# A helical minibinder against an ArsR family regulator

A tryptophan with a phenylalanine as its immediate neighbor marked this helical site on a bacterial transcriptional regulator of the ArsR family. The site also offered further aromatic rings, several leucines and a scattering of charged side chains.

Target sequence: MHREAALDRTFRALADPTRRSMIHALASGEARSAGELGARFRSAQPTISRHLKVLEQACLVERRVEGRVHRFRLRREPLAEASQWLERHQAFWTGAVDQLEQLLKESER

Starting binder, 73 residues: MSLREKIKEALKANGVSEEEQAKLVEKLYKVLEEPVGKLAEYFKDKMDPEVLEAIIDVTLDFLVGDFVKKLKS

Predicted starting complex, target first:
Amino acid sequence: MHREAALDRTFRALADPTRRSMIHALASGEARSAGELGARFRSAQPTISRHLKVLEQACLVERRVEGRVHRFRLRREPLAEASQWLERHQAFWTGAVDQLEQLLKESER
Amino acid sequence: MSLREKIKEALKANGVSEEEQAKLVEKLYKVLEEPVGKLAEYFKDKMDPEVLEAIIDVTLDFLVGDFVKKLKS
Repeated sequence: MHREAALDRTFRALADPTRRSMIHALASGEARSAGELGARFRSAQPTISRHLKVLEQACLVERRVEGRVHRFRLRREPLAEASQWLERHQAFWTGAVDQLEQLLKESER
Repeated sequence: MSLREKIKEALKANGVSEEEQAKLVEKLYKVLEEPVGKLAEYFKDKMDPEVLEAIIDVTLDFLVGDFVKKLKS
């Protein structure tokens, strides 16, 4: 039995472009409300709340209740584990990384 | 969603104009087609397809994002 259930949940939570953008908006470490996150996207509040629930269930965000406002902060531990998994499988990408660097050198001309 | 479409979406998410997207998609596709294909083939019977696609999407966002960032520097 693997720790893959938690890791799978993390990757599934990251599968949606809106959720990835929400993670980016939280990357500074600043806690944000659903309203603040909703203002950055064209999604209605119920849709944003649904995305936050998915992220919370994957332990990617933690909720803090401040009066009537719920604030969400990024939890970095599951992201670090996902990053480590990707690094362990970097053999798939080593050639691509080298070729991308070569493209950059060509564009510097 | 095809690999080309995924690459285009990653470029768009990183603020690349439609004009520049058209120039870069094929260059990036030629680099990324083989490693994406190898990863997909290796894991297709080892994990849920949804998880595999998520891994590909996350990796593409990282690689394309890093490439765009370095282009602009």

The structures were computed and the effect of every mutation was inferred from prediction, so nothing here was measured. Each variant was made from the best design so far and compared with it, and all mutations were in the binder.

## The aromatic center and its borders

The first variant was p.Leu32Val + p.Leu39Val + p.Tyr42Val, on helix 2. Leu32 had grazed target Ala96, Leu39 had rested on target Phe92 and Trp93, and Tyr42 had also met Phe92. Predicted affinity fell sharply, and no reliable binding mode emerged. The shorter valines probably left the target rings poorly covered, although their individual effects could not be separated.

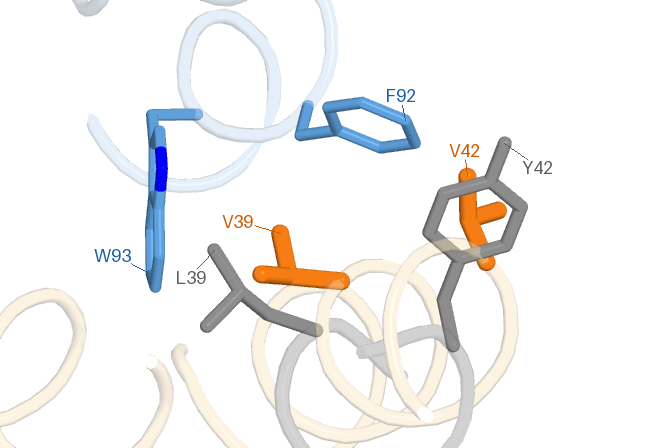
The p.Leu39Val + p.Tyr42Val mutations beside target Phe92 and Trp93, with old side chains gray, new ones orange and target residues blue. Each close-up shows one of several predicted models, with close polar atoms joined by dashes; the text follows the consensus of the predictions, so the two can differ.

In p.Lys38Phe + p.Met47Trp + p.Glu50Gln, the lysine had touched target Phe92, the loop methionine had touched target Trp85, and the glutamate had formed a salt bridge with target Arg12. The combination was computed to be highly unfavorable, leaving the binder's placement uncertain. Crowding by the new rings and loss of the charge pair were both plausible causes.

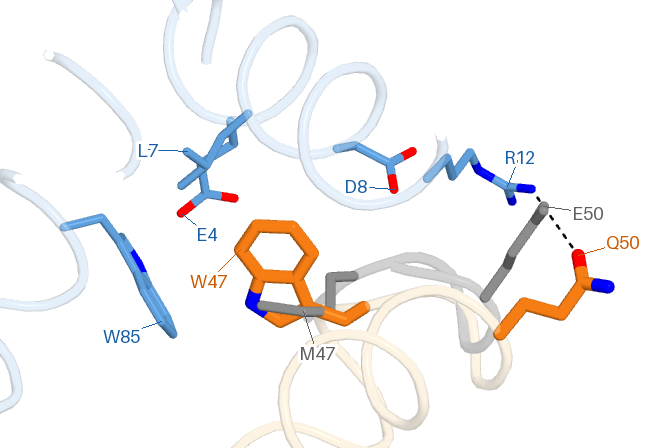
The p.Met47Trp + p.Glu50Gln mutations near target Asp8, Arg12 and Trp85.

On helix 3, p.Ile55Leu replaced a side chain lying against target Phe11 and Trp85 with its isomer. The variant was predicted to bind much more weakly. Leucine kept both partners, while target Leu100 exchanged contact with binder Phe67 for binder Leu63. These contacts hardly explained so large a loss, but isoleucine's branch at the beta carbon, next to the backbone, may have mattered for fit.

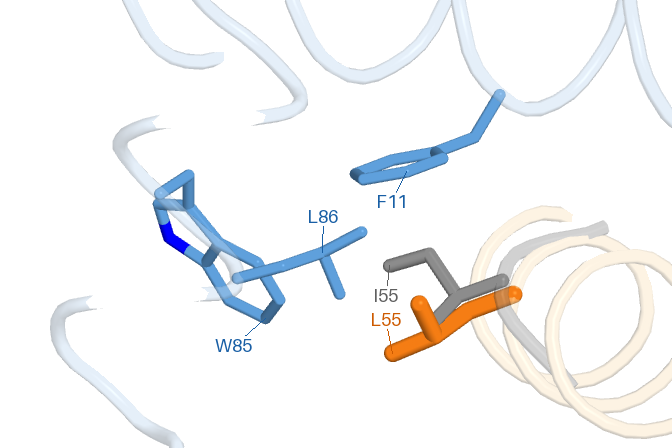
The p.Ile55Leu mutation among target Phe11, Trp85 and Leu86.

The mutation p.Leu63Tyr enlarged a residue that had leaned on target Trp93. Its predicted effect was negative. Tyrosine nevertheless reached target Val97 and Leu100 as well as Trp93, and binder Leu32 also met that tryptophan. The rigid, hydroxyl-bearing ring perhaps suited this nonpolar surface less well despite touching more of it.

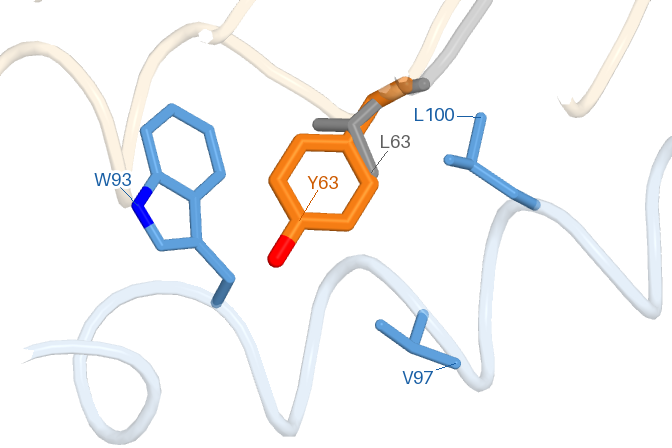
The p.Leu63Tyr mutation with target Trp93, Val97 and Leu100.

Next came p.Ala13Asp + p.Lys38Asn + p.Thr59Val. Ala13, on helix 1, had lacked a consistent partner, whereas Lys38 had met target Phe92 and Thr59 target Trp93. Predicted affinity rose greatly, making this the best design so far. Asp13 settled against target Pro17, and Asn38 and Val59 kept their predecessors' partners. Binder Lys70 gained a salt bridge to target Glu101, while binder Leu39 left Trp93. Exchanging threonine's hydroxyl for a methyl plausibly suited the tryptophan ring, but no variant isolated any of the three mutations.

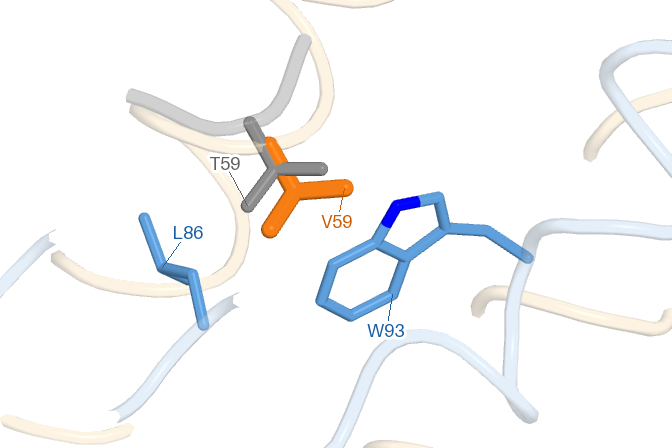
The p.Thr59Val mutation beside target Leu86 and Trp93.

On that background, p.Asp57Ile replaced a carboxylate that had only brushed target Ala15. It was predicted to strengthen binding and was carried forward too. Isoleucine made fuller contact with Ala15, probably because a hydrocarbon can cover a methyl group without the cost of stripping water from a charge.

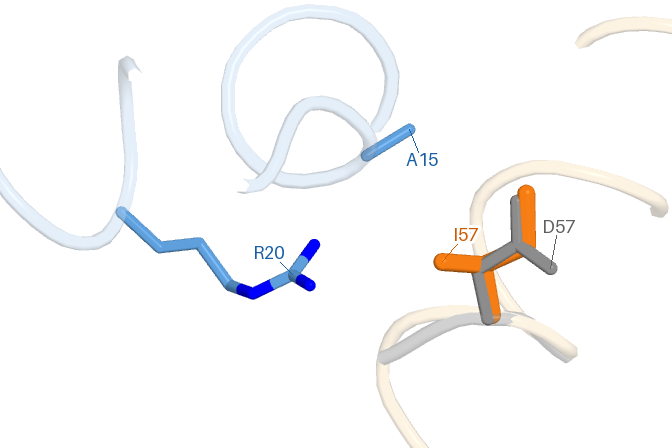
The p.Asp57Ile mutation near target Ala15 and Arg20.

Of the residues changed in p.Ile55Thr + p.Phe62Ile + p.Lys72Asn, only Ile55 had regular partners, target Phe11 and Trp85. Predicted affinity stayed about level, and the variant was not kept. Thr55 retained both rings and hydrogen-bonded to target Arg3, Ile62 skimmed target Leu86, and Asn72 found no partner. Binder Val58 took over Ala54's contact with target Phe11. Threonine shares isoleucine's beta branch, which might explain the contrast with leucine, though the accompanying mutations could have compensated for a loss.

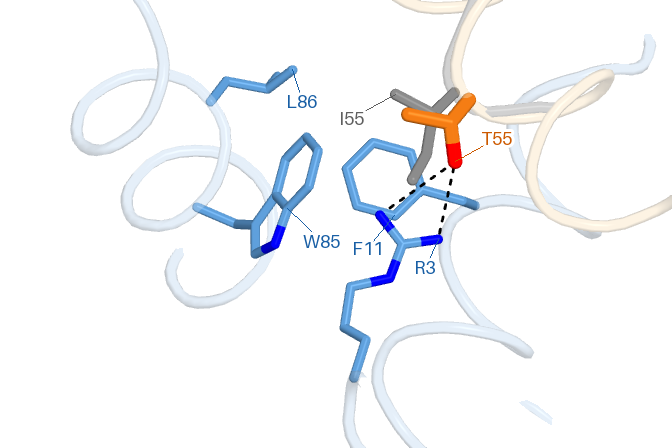
The p.Ile55Thr mutation with target Arg3, Phe11, Trp85 and Leu86.

## Helix 2 and the adjoining loop

With p.Leu32Phe, a ring replaced a side chain in glancing contact with target Ala96. The computed effect was neutral, so leucine remained. Phenylalanine lay against target Ala96 and Leu100, and binder Leu39 regained target Trp93, but binder Pro35 lost its contact with Ala96. The gains and the loss may have canceled out.

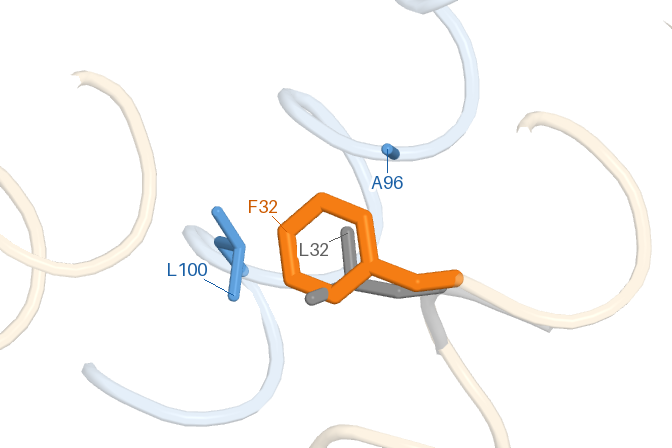
The p.Leu32Phe mutation beside target Ala96 and Leu100.

The mutation p.Tyr42His changed the ring resting on target Phe92. It made little difference to predicted binding and was not adopted. Histidine held the same contact, and binder Leu39 again reached target Trp93. A smaller aromatic ring apparently sufficed here.

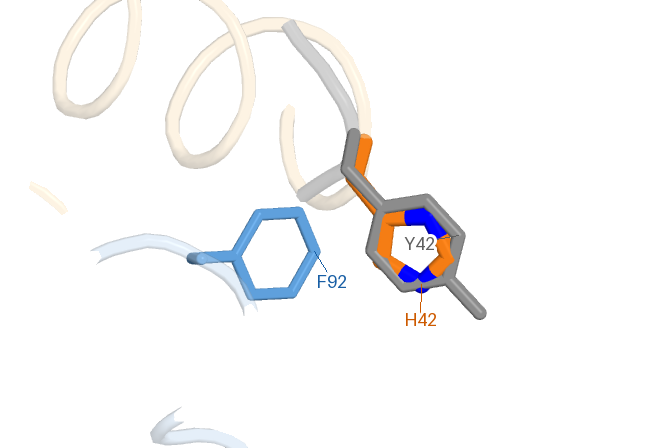
The p.Tyr42His mutation next to target Phe92.

In p.Lys27Arg + p.Leu39Ala + p.Glu50Arg, the old residues had respectively touched target Leu103, touched target Phe92 and paired with target Arg12. The predicted effect was strongly negative. Arg27 only skimmed target Leu103 and Ser107, Ala39 met target Trp93 instead of Phe92, and Arg50 put a positive charge beside Arg12. Binder Val31, Leu63 and Lys70 lost their respective links to target Ala96, Trp93 and Glu101. Charge repulsion was a likely contributor, alongside thinner nonpolar packing.

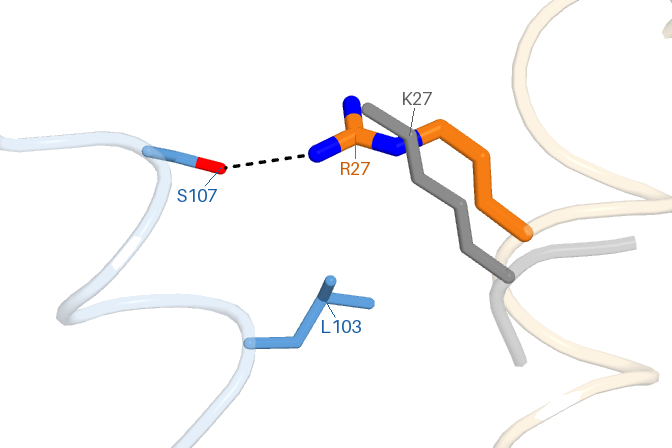
The p.Lys27Arg mutation near target Leu103 and Ser107.

In the loop, p.Lys46Glu reversed the charge of a residue with no lasting target contact. Predicted affinity was essentially unchanged, and lysine stayed. Glutamate was equally unengaged, although binder Val31 picked up target Leu103. Charge presumably mattered little without a partner nearby.

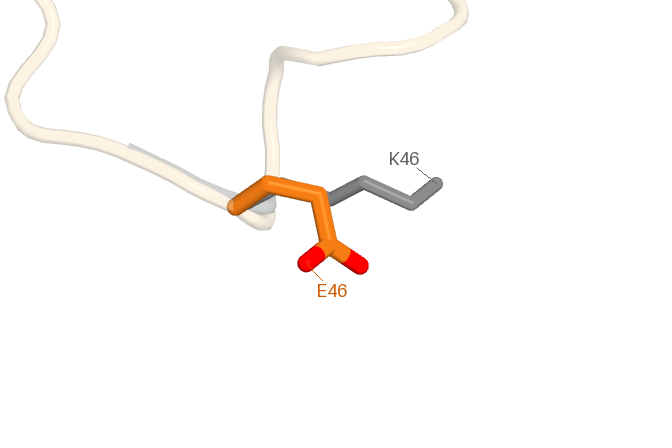
The p.Lys46Glu mutation, with no target residue close enough to be drawn.

## The paired faces of helices 2 and 3

The variant p.Asn38Ile + p.Val51His + p.Val58Leu spanned both helices. Asn38 by then only brushed target Phe92, while Val51 had sat against target Asp8 and Arg12, and Val58 against target Leu14. Binding was predicted to weaken greatly, and the complex could not be modelled with confidence. Larger side chains may have overfilled the valine sites, though that remained conjecture.

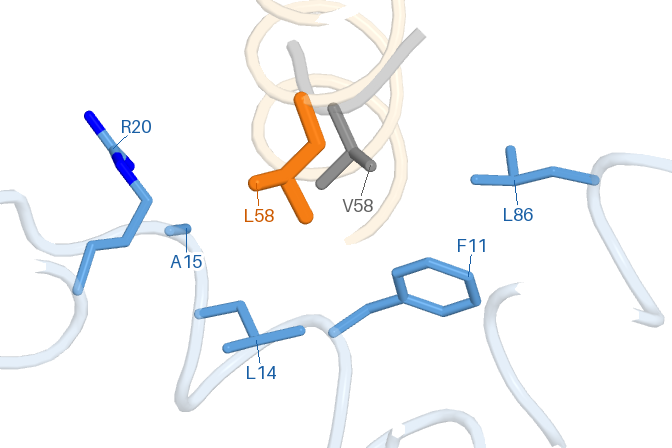
The p.Val58Leu mutation among target Phe11, Leu14, Ala15, Arg20 and Leu86.

Before p.Leu28Tyr + p.Val31Lys + p.Ala54Gly, Leu28 had lightly touched target Leu100 and Leu103, Val31 had nestled among target Ala96, Gln99 and Leu100, and Ala54 had met target Phe11. The set was computed to be very unfavorable. Tyr28 engaged both leucines more fully, whereas Gly54 merely grazed target Phe11 and Ala15. Lys31 kept Gln99 and added a hydrogen bond to target Gln102 and a salt bridge to target Glu106. Farther away, binder Asp13 lost target Pro17 and binder Asp61 lost target Arg20. The new polar links seemingly could not repay these losses, and glycine may also have loosened helix 3.

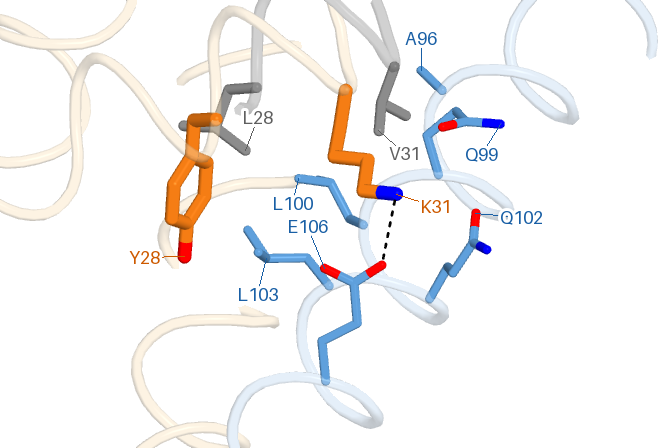
The p.Leu28Tyr + p.Val31Lys mutations with target Ala96, Gln99, Leu100, Gln102, Leu103 and Glu106.

## The binder's C-terminal edge

The mutation p.Ser73Ala altered the terminal residue, which had no stable partner on the target. Its predicted effect was negligible, and it was set aside. Alanine likewise stayed out of the interface, the probable reason for this indifference.

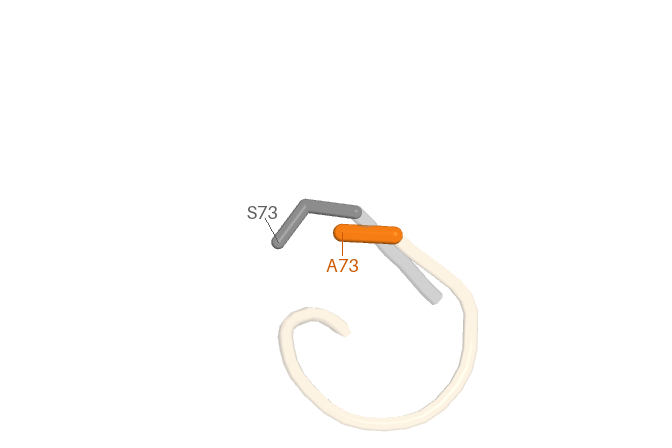
The p.Ser73Ala mutation, with no target residue near enough to show.

In p.Lys70Arg, the original lysine had formed a salt bridge with target Glu101 while lying along target Leu104. Computed affinity held steady, so lysine was retained. Arginine reproduced both interactions, suggesting that either long, positively charged side chain could serve.

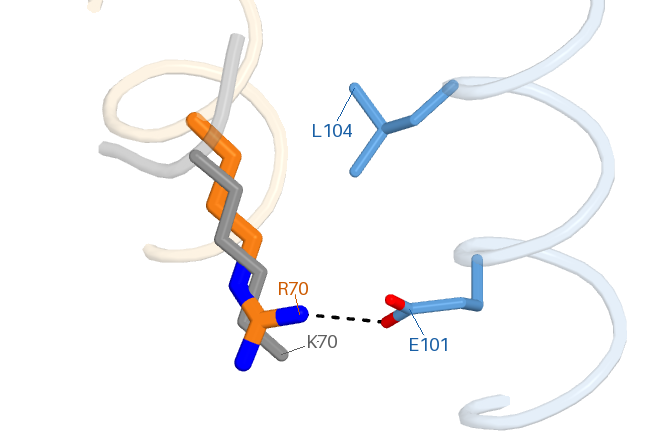
The p.Lys70Arg mutation beside target Glu101 and Leu104.

The neighboring p.Leu71Met changed another residue resting on target Leu104. This variant was predicted to bind about as tightly and was not carried forward. Methionine preserved the contact, and binder Leu39 recovered target Trp93. A flexible nonpolar chain of similar size appeared adequate at this edge.

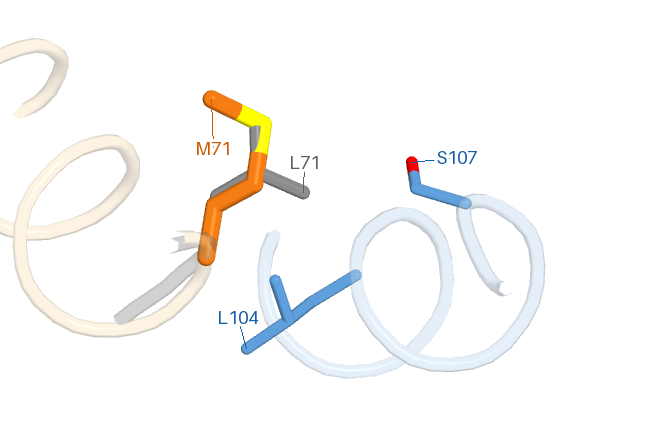
The p.Leu71Met mutation near target Leu104 and Ser107.

## Around target Phe92 and Trp93

The variant p.Leu39Thr + p.Phe43Glu + p.Lys70Glu introduced polar and acidic groups. Leu39 had touched target Phe92, Phe43 had spanned target Trp85, His89 and Phe92, and Lys70 had engaged target Glu101 and Leu104. Predicted affinity fell steeply, with no dependable arrangement of the two chains. A carboxylate among aromatic rings would probably be costly, as would another facing Glu101, but neither was tested alone.

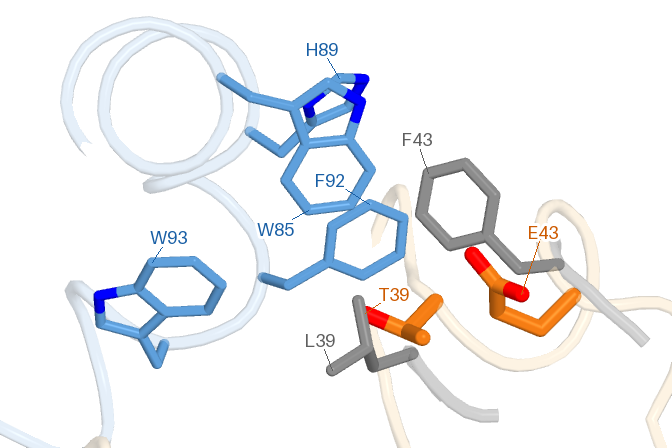
The p.Leu39Thr + p.Phe43Glu mutations laid onto the earlier design's pose, with target Trp85, His89, Phe92 and Trp93.

In p.Pro35Ile + p.Phe43Ala + p.Leu71Ile, the proline had abutted target Ala96, the phenylalanine target Trp85, His89 and Phe92, and the leucine target Leu104. Much weaker binding was predicted, and the pose was too uncertain to reveal new contacts. Removal of the Phe43 ring, shared with the preceding variant, was a reasonable suspect, although replacing proline could also have reshaped helix 2.

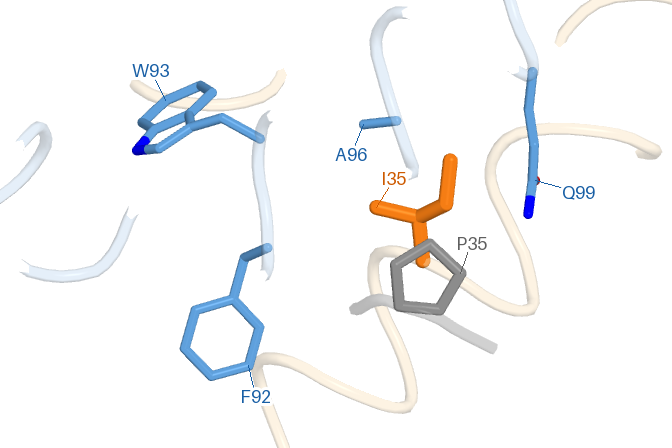
The p.Pro35Ile mutation among target Phe92, Trp93, Ala96 and Gln99.

The residues replaced in p.Tyr42Ile + p.Val58Leu + p.Leu63Val had contacted target Phe92, Leu14 and Trp93, respectively. The computed effect was large and negative. Ile42 still met Phe92, Leu58 added target Phe11 to Leu14, and Val63 left Trp93 for target Leu100. Binder Leu39 gained Trp93, but binder Val31 lost target Ala96 and binder Val51 lost target Arg12. Since all the new side chains were nonpolar, a mismatch of shape seemed the likeliest cause.

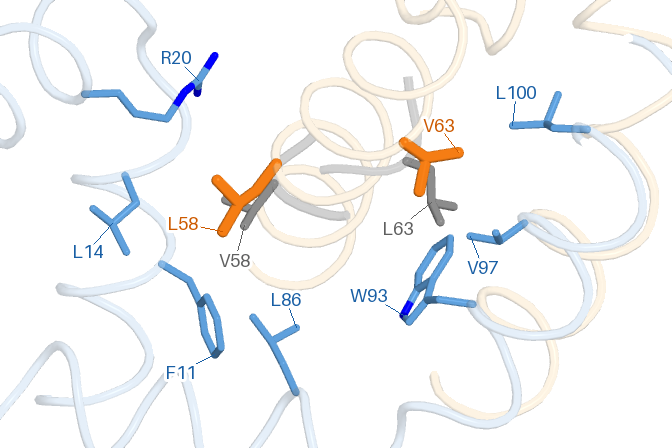
The p.Val58Leu + p.Leu63Val mutations with target residues including Phe11, Leu14, Trp93 and Leu100.

## The whole interface

The best design overall carried p.Ala13Asp + p.Lys38Asn + p.Asp57Ile + p.Thr59Val. It was predicted to bind far more tightly than the starting design, through a confidently modelled interface.

Final sequence: MSLREKIKEALKDNGVSEEEQAKLVEKLYKVLEEPVGNLAEYFKDKMDPEVLEAIIIVVLDFLVGDFVKKLKS

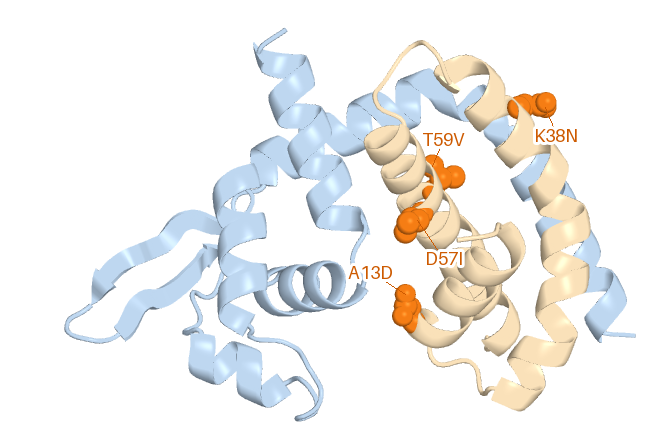
The whole final complex, with the target pale blue, the binder pale orange and side chains that differ from the start as orange spheres.

The predictions favored a closely fitted nonpolar face on helix 3. Binder Val59 and Leu63 covered target Trp93, Ile55 lay against target Phe11 and Trp85, Ile57 covered target Ala15, and Val58 met target Leu14. Nonpolar Ile57 was the only gain traced to a single mutation, while position 55 appeared to prefer beta branching. Binder Phe67 and Leu71 extended this face to target Leu104. On helix 2, the favored pattern was a small nonpolar residue at 31 near target Ala96, leucine at 39, and aromatic rings at 42 and 43 around target Phe92.

Complementary charges bordered this core: binder Asp48 and Glu50 for target Arg12, binder Asp13 and Asp61 for target Arg20, and lysine or arginine at binder position 70 for target Glu101. The predictions disfavored leucine at binder position 55 and tyrosine at 63. Less certainly, because the mutations came in groups, they argued against shrinking Leu39, removing the Phe43 ring or the Glu50 charge, placing a charge at 31, and enlarging Val51 or Val58. Overall, they favored matched shape and polarity over simply touching more of the target.